The target is an endonuclease VII domain-containing protein from Actinomycetes, possibly just one domain of it.

Target sequence: MTHHRAKRAATKAKSHARYVQNTYKLPPGMYPAILAAQGGRCYICQRASGRARMLAVDHDHSCCPGGESCGKCVRSLLCSPCNQLLGHLRDDVEALRRAVVVIRDKPAQAVINSLN

Starting minibinder: MLEEAKRQVREVLEELGYSESKIKEYVEEFEEIARDVIEDVLEEGRPTEAQREELIDILIEDFLEYIQ

The two are predicted to dock like this:
Amino acid sequence: MTHHRAKRAATKAKSHARYVQNTYKLPPGMYPAILAAQGGRCYICQRASGRARMLAVDHDHSCCPGGESCGKCVRSLLCSPCNQLLGHLRDDVEALRRAVVVIRDKPAQAVINSLN
Amino acid sequence: MLEEAKRQVREVLEELGYSESKIKEYVEEFEEIARDVIEDVLEEGRPTEAQREELIDILIEDFLEYIQ
Repeated sequence: MTHHRAKRAATKAKSHARYVQNTYKLPPGMYPAILAAQGGRCYICQRASGRARMLAVDHDHSCCPGGESCGKCVRSLLCSPCNQLLGHLRDDVEALRRAVVVIRDKPAQAVINSLN
Repeated sequence: MLEEAKRQVREVLEELGYSESKIKEYVEEFEEIARDVIEDVLEEGRPTEAQREELIDILIEDFLEYIQ
């Protein structure tokens, strides 16, 4: 049973990697190499291992609009929530910088304190 | 996409000469593998028709290797 389950899991991972490598113009073996370089987890959250849901290939849509890539604009492997986060923020670096400020500084506190 | 993949893998197994009982067993096992991969791909984005056809080809090719 353990051997059979491992063989199925390996086949699933192989098929997913082959598909995304073709889609994003990456050489064979590059998806697992990128994953390993990221520590086996989503680049942003560093929690999602891809065990339940394989990590998506994230690419710069300003370079290649749509669902394919030239292979030179792949940025990282991301879990679905982190990939959607970048999409919601429309890849706006300044919006991301403001998100850091929100978390770190709690800017509403300055306002709250000034009106009390 | 899963039902199309199942239809195509059955056709390939028939062409390869497997018995009907073996084909039924393999299609069920193929479905378990293919469903998970397809769900991952759909979660990642919206594949075009050409991308769906390529995924189905990959799934079948790798499955034939898996059962050998």

Nothing here has been tested at the bench, so every structure and every effect on binding is a prediction.

Round 1 makes V41M and Q51N, and the predicted result is a large regression from the starting design, which stays as the template. In that design, the binder's V41 on helix 2 and Q51 on helix 3 both lean on the target's Y19, and Q51 also hydrogen bonds to the target's E68. The variant cannot be placed with confidence. A longer methionine might crowd Y19, but the two changes cannot be separated.

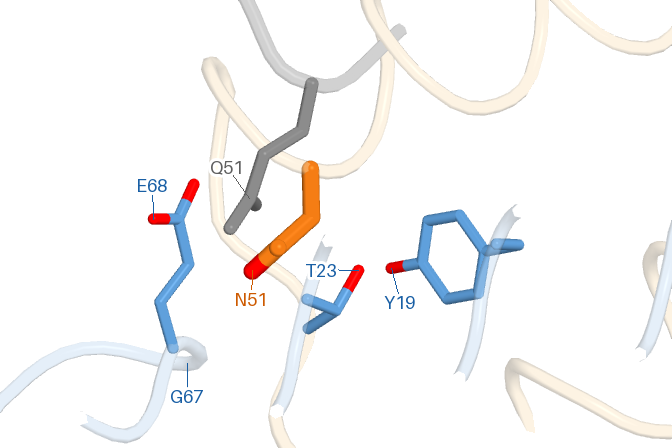
Q51N near the target's Y19, T23 and E68, with the old side chain gray, the new one orange and target residues blue. Throughout, dashed lines are the polar contacts of just the one model drawn; the text counts only contacts that most of the models share.

Round 2, D40E with D57E, gives roughly equal predicted affinity, and the template stands. On helix 2, D40 forms a salt bridge with the target's R53 and a hydrogen bond to the backbone of its M54. The longer E40 gives up both and lies against the target's H16 and M54, while the binder's E43 pairs with R53, perhaps compensating. Position 57 makes no lasting contact either way.

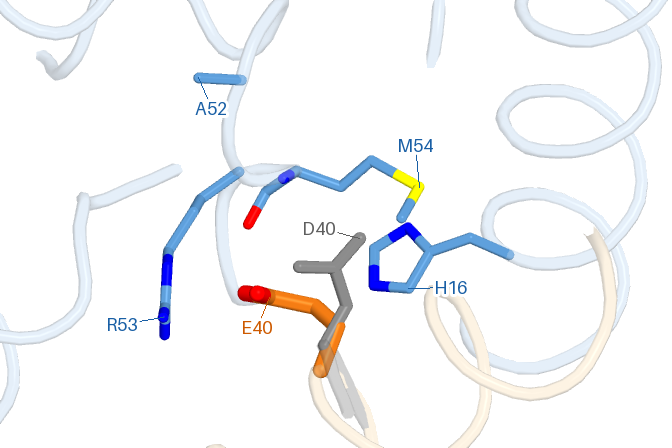
D40E beside the target's H16, R53 and M54.

When E29Q, E39D and Q51E are modeled in round 3, the complex is severely destabilized, leaving no reliable pose. The template's E29 hydrogen bonds to the target's H4, and its E39 forms a salt bridge with R53 that a shorter aspartate might not reach. Q51E also puts an acid where an amide had bonded to the target's E68, so repulsion is a plausible contributor.

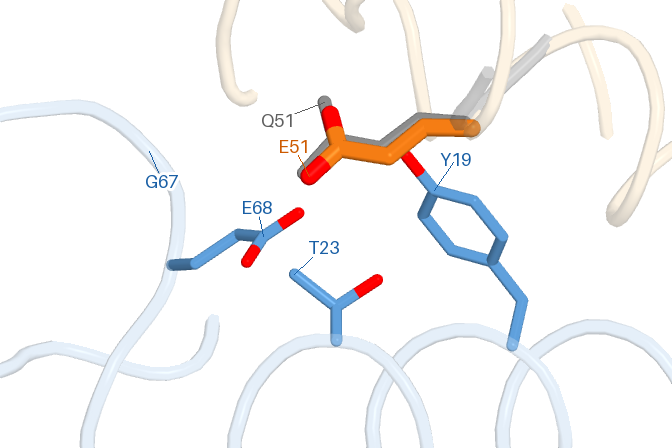
Q51E, overlaid on the earlier pose, with the target's Y19 and E68.

Round 4 brings D36V, E44K and E54K, and predicted binding falls far below the template's. The binder's D36 normally pairs with the target's K12, while E44 and E54 hydrogen bond to the target's H16 and N22 respectively. There is no trustworthy new pose to inspect, but replacing three acids and adding two lysines probably sits badly with such a basic surface.

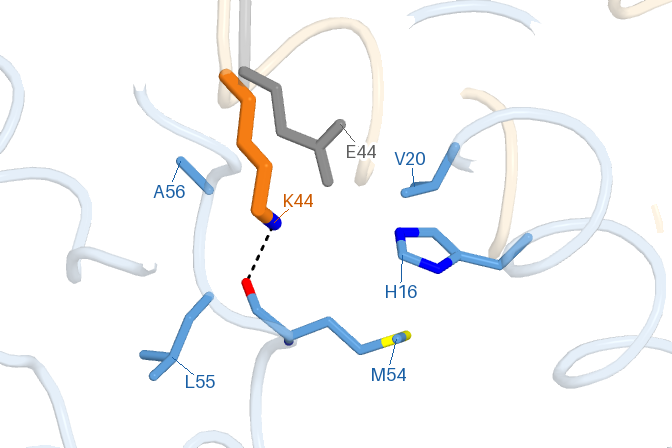
E44K near the target's H16, M54 and A56.

Round 5 pairs E29V with L59I, for a steep loss of predicted affinity and an uncertain placement. Valine cannot make the hydrogen bond that E29 offers the target's H4. L59 only grazes the target's S15, so any harm from isoleucine might come through the binder's own helix packing. The contacts do not settle which matters.

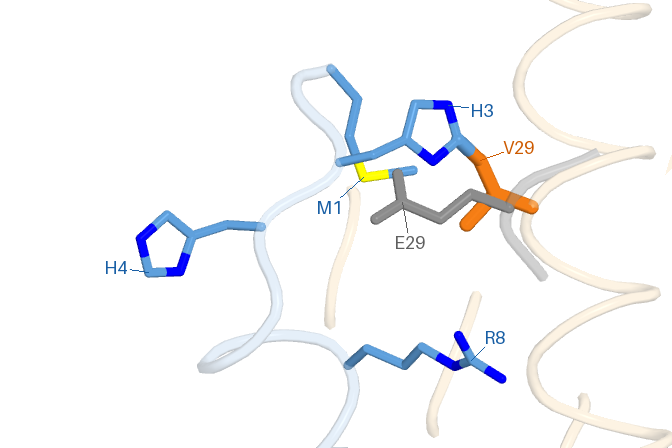
E29V near the target's H4 and R8.

With D40Y, E44Q and A50K in round 6, the modeled complex is stabilized, and this variant becomes the template. Y40 gives up the aspartate's salt bridge to R53, spreads across the target's H16, V20, M54, L55 and A56, and hydrogen bonds to the L55 backbone. That suits a largely nonpolar patch with an exposed backbone group, and is the likeliest source of the gain, although the tyrosine is not tested alone. Q44 loses the glutamate's bond to H16 and just brushes A56, while K50 has no steady partner. Elsewhere, the binder's E29 and I33 settle against the target's R8 and T11 respectively, E43 loses its bond to S80, and Q51 leaves Y19.

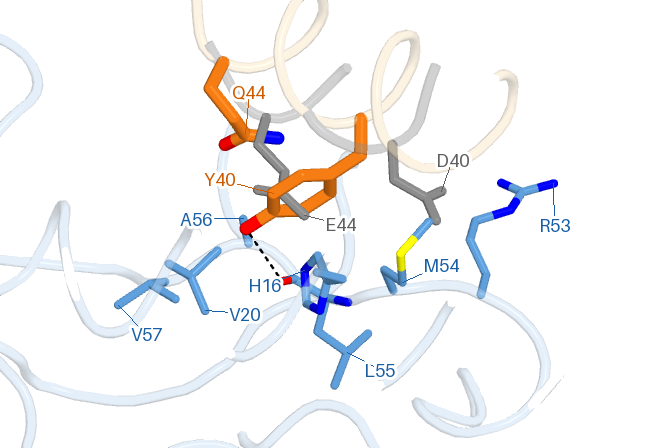
D40Y and E44Q among the target's H16, V20, R53, M54, L55 and A56.

Round 7 changes L55F, I58V and D62P on helix 3, a major predicted regression with no dependable pose. In the template, the binder's L55 and I58 rest on the target's Y19, with I58 also reaching S15 and R18. D62 forms salt bridges with the target's K14 and R18 and a hydrogen bond to S15. Proline can do none of that and tends to break helices, making it my first suspect.

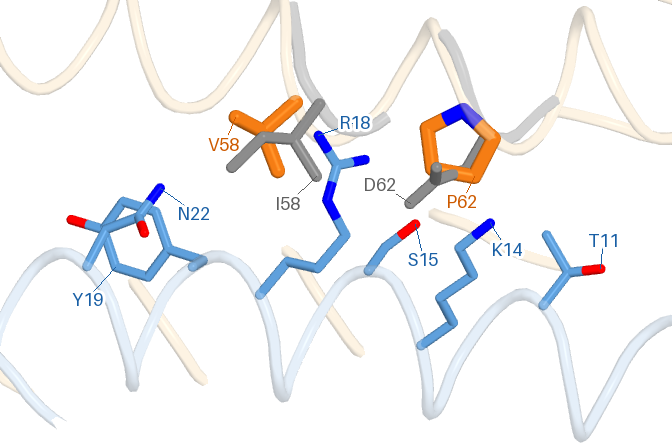
D62P and I58V, overlaid on the earlier pose, facing the target's K14, S15, R18 and Y19.

Round 8, D62Q with E65F, sharply lowers predicted affinity, and the binder's position is again unresolved. Both original acids pair with the target's K14, and D62 also holds R18. Glutamine is comfortable in a helix, so this result suggests that the charge on this stretch matters in itself, though the phenylalanine may share the blame.

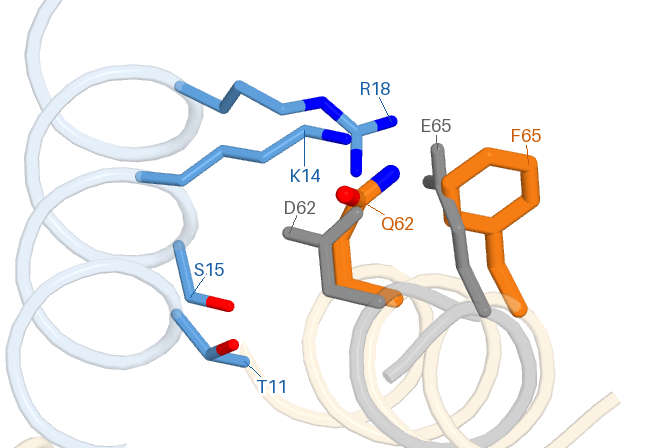
D62Q and E65F, overlaid on the earlier pose, opposite the target's K14 and R18.

Modeling E29K, V37A and Y40L in round 9 strongly destabilizes the complex. No convincing pose emerges, but the template suggests why each could hurt. Lysine at 29 would face the target's R8, alanine at 37 offers less surface to the target's K12 and H16, and leucine at 40 has neither the tyrosine's reach nor its hydroxyl.

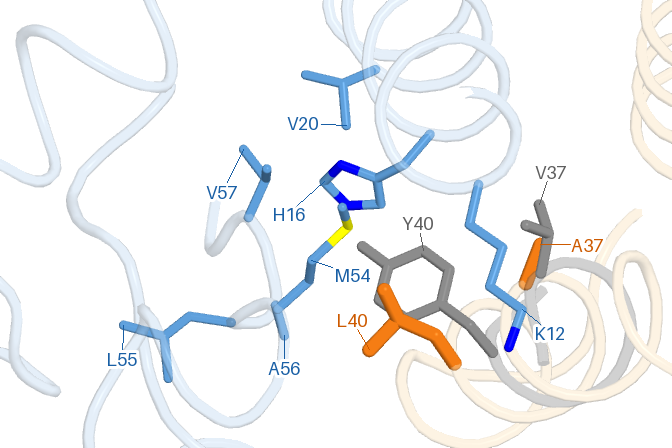
Y40L and V37A near the target's K12, H16, M54 and L55.

Round 10 tries Y40M and Y66D, and the prediction is a regression from the template. M40 touches only the target's R53 and M54, giving up the broader patch and the bond to the L55 backbone. At the end of helix 3, D66 keeps contact with the target's K7 and T11 and gains a hydrogen bond to T11, but loses H4 and R8. The binder's Q44 picks up bonds to H16 and the M54 backbone, apparently too little to make up for removing both rings.

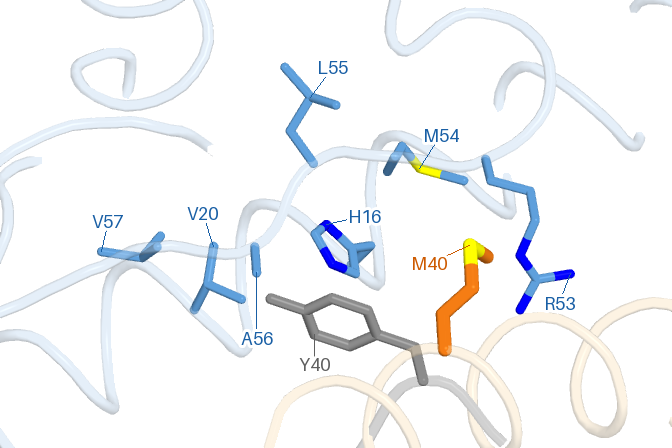
Y40M with the target's H16, R53, M54, L55 and A56.

Round 11 combines E11K with Q51N for a gain in predicted affinity, and both enter the template. Q51's hydrogen bond to the target's E68 gives way to N51 nestling against Y19 and E68. The binder's K50 now forms a salt bridge with E68, and Q44 sits more firmly on A56, while E29 and V37 slip from the target's R8 and H16. K11, on binder helix 1, has no steady target contact. Q51N was also part of the loss in round 1, so either V41M was the trouble there or the asparagine depends on its surroundings, which now include K50.

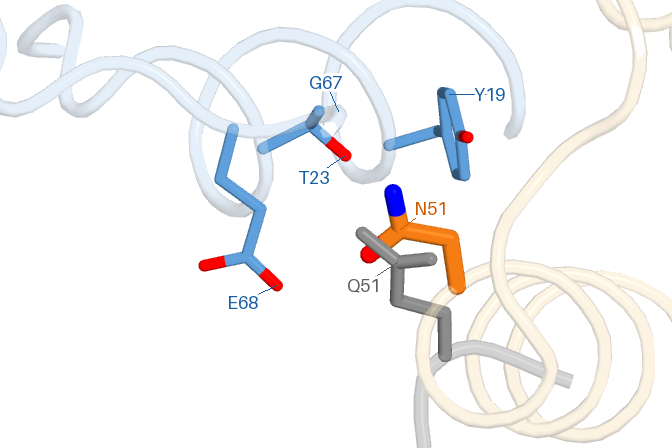
Q51N beside the target's Y19, G67 and E68.

When round 12 introduces I33F and E43Y, the computed complex is badly destabilized and has no well-defined pose. The binder's I33 fits among the target's R8, T11 and K12, where a phenyl ring may be too bulky. Tyrosine at 43 also removes the acid that pairs with the target's R53. Either could account for the result.

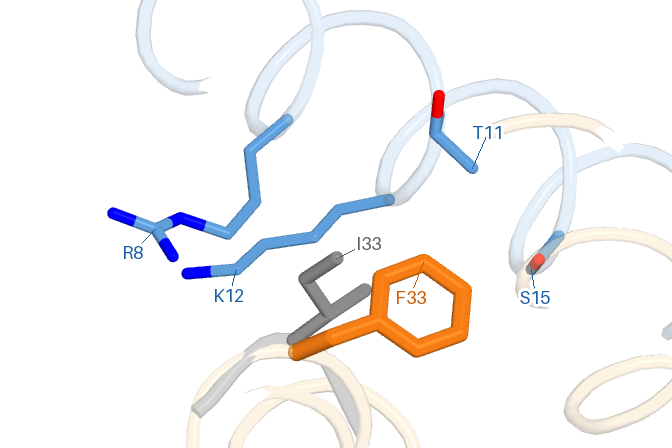
I33F among the target's R8, T11 and K12.

Round 13, E32R with I58V, is a predicted step down from the template. The binder's E32 forms a salt bridge with the target's R8, whereas R32 stays against that residue and brings positive charges together. V58 still touches the target's S15 and R18 but, a carbon shorter, no longer reaches Y19. Both look unfavorable, and their shares are unknown.

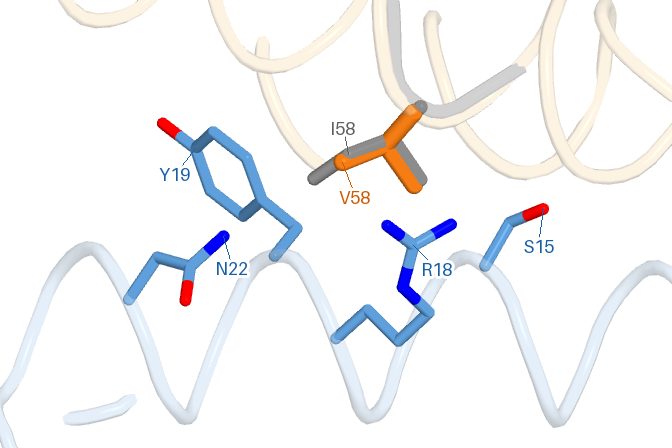
I58V facing the target's S15, R18 and Y19.

Round 14 makes V12I and E54D, and predicted affinity rises, so both are carried forward. The contacts explain this poorly. Position 12, on binder helix 1, has no steady target contact before or after. D54 loses the glutamate's hydrogen bond to the target's N22 and remains near the like-charged E68. The binder's K50 does close in on E68, and E29 returns to R8, so a small adjustment of the whole pose may be responsible.

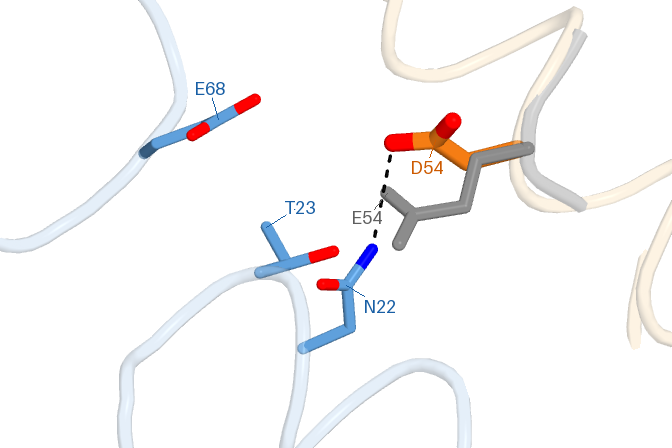
E54D near the target's N22, T23 and E68.

With K22E, Q44N and D54A in round 15, the modeled complex is less stable, and the template is kept. Q44 by now hydrogen bonds to the target's Y24, and the shorter N44 loses that bond while staying on A56. A54 removes the like charge near E68 but only skims the target's N22, and binder position 22 has no steady partner. N51 rests against Y19 in this variant, yet the net effect is a loss, perhaps through the missing bond to Y24.

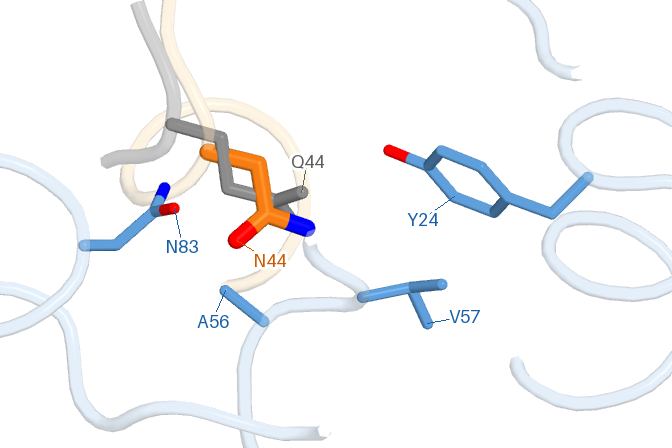
Q44N near the target's Y24, A56 and N83.

Round 16, E14K with S21E, leaves predicted binding about level with the template, and neither change is kept. These binder positions, on helices 1 and 2, make no lasting contact with the target in either version, which fits the lack of effect.

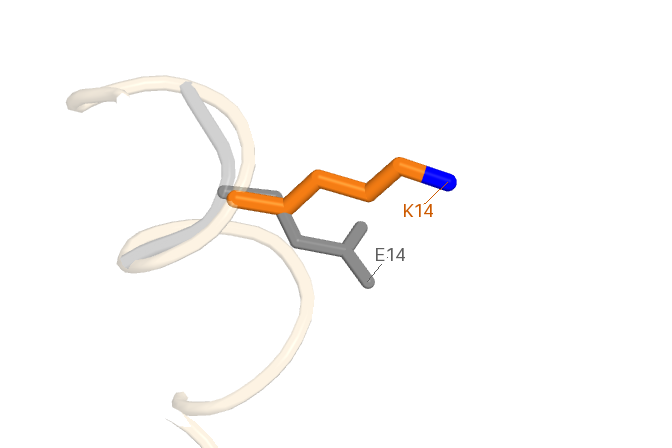
E14K on the binder, with no target residue close enough to be drawn.

The best design is the template from round 14, which carries E11K, V12I, D40Y, E44Q, A50K, Q51N and E54D. Its interface is modeled with confidence, and it is predicted to bind far better than the start.

Final sequence: MLEEAKRQVRKILEELGYSESKIKEYVEEFEEIARDVIEYVLEQGRPTEKNREDLIDILIEDFLEYIQ

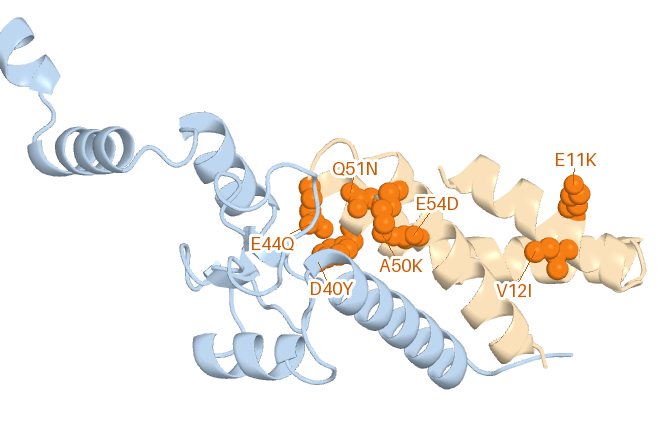
The final complex, with the target pale blue, the binder pale orange and the changed side chains as orange spheres.

The predictions favor a binder whose helices 2 and 3 present acids to the target's basic residues. The binder's E29 and E32 pair with R8, D36 with K12, E43 with R53, E61 and D62 with R18, and D62 and E65 with K14. The local exception is the target's acidic E68, which is met by the binder's K50.

Between those charges, the models favor aliphatic side chains of the existing size: the binder's I33 against the target's R8, T11 and K12, and its V41, L55 and I58 around Y19. Tyrosine is the preferred residue tried at binder position 40, where it covers the target's H16 and M54 to A56 and bonds to the backbone. Glutamine at 44 reaches the target's Y24, and the binder's Y66 lies along K7 and R8.

The things to avoid appear to be neutralizing or reversing the acids that face basic residues, enlarging I33, trimming I58, replacing the interface tyrosines and putting proline into helix 3. Every round altered several positions at once, so these preferences are inferred from combinations, and none is established for a single change.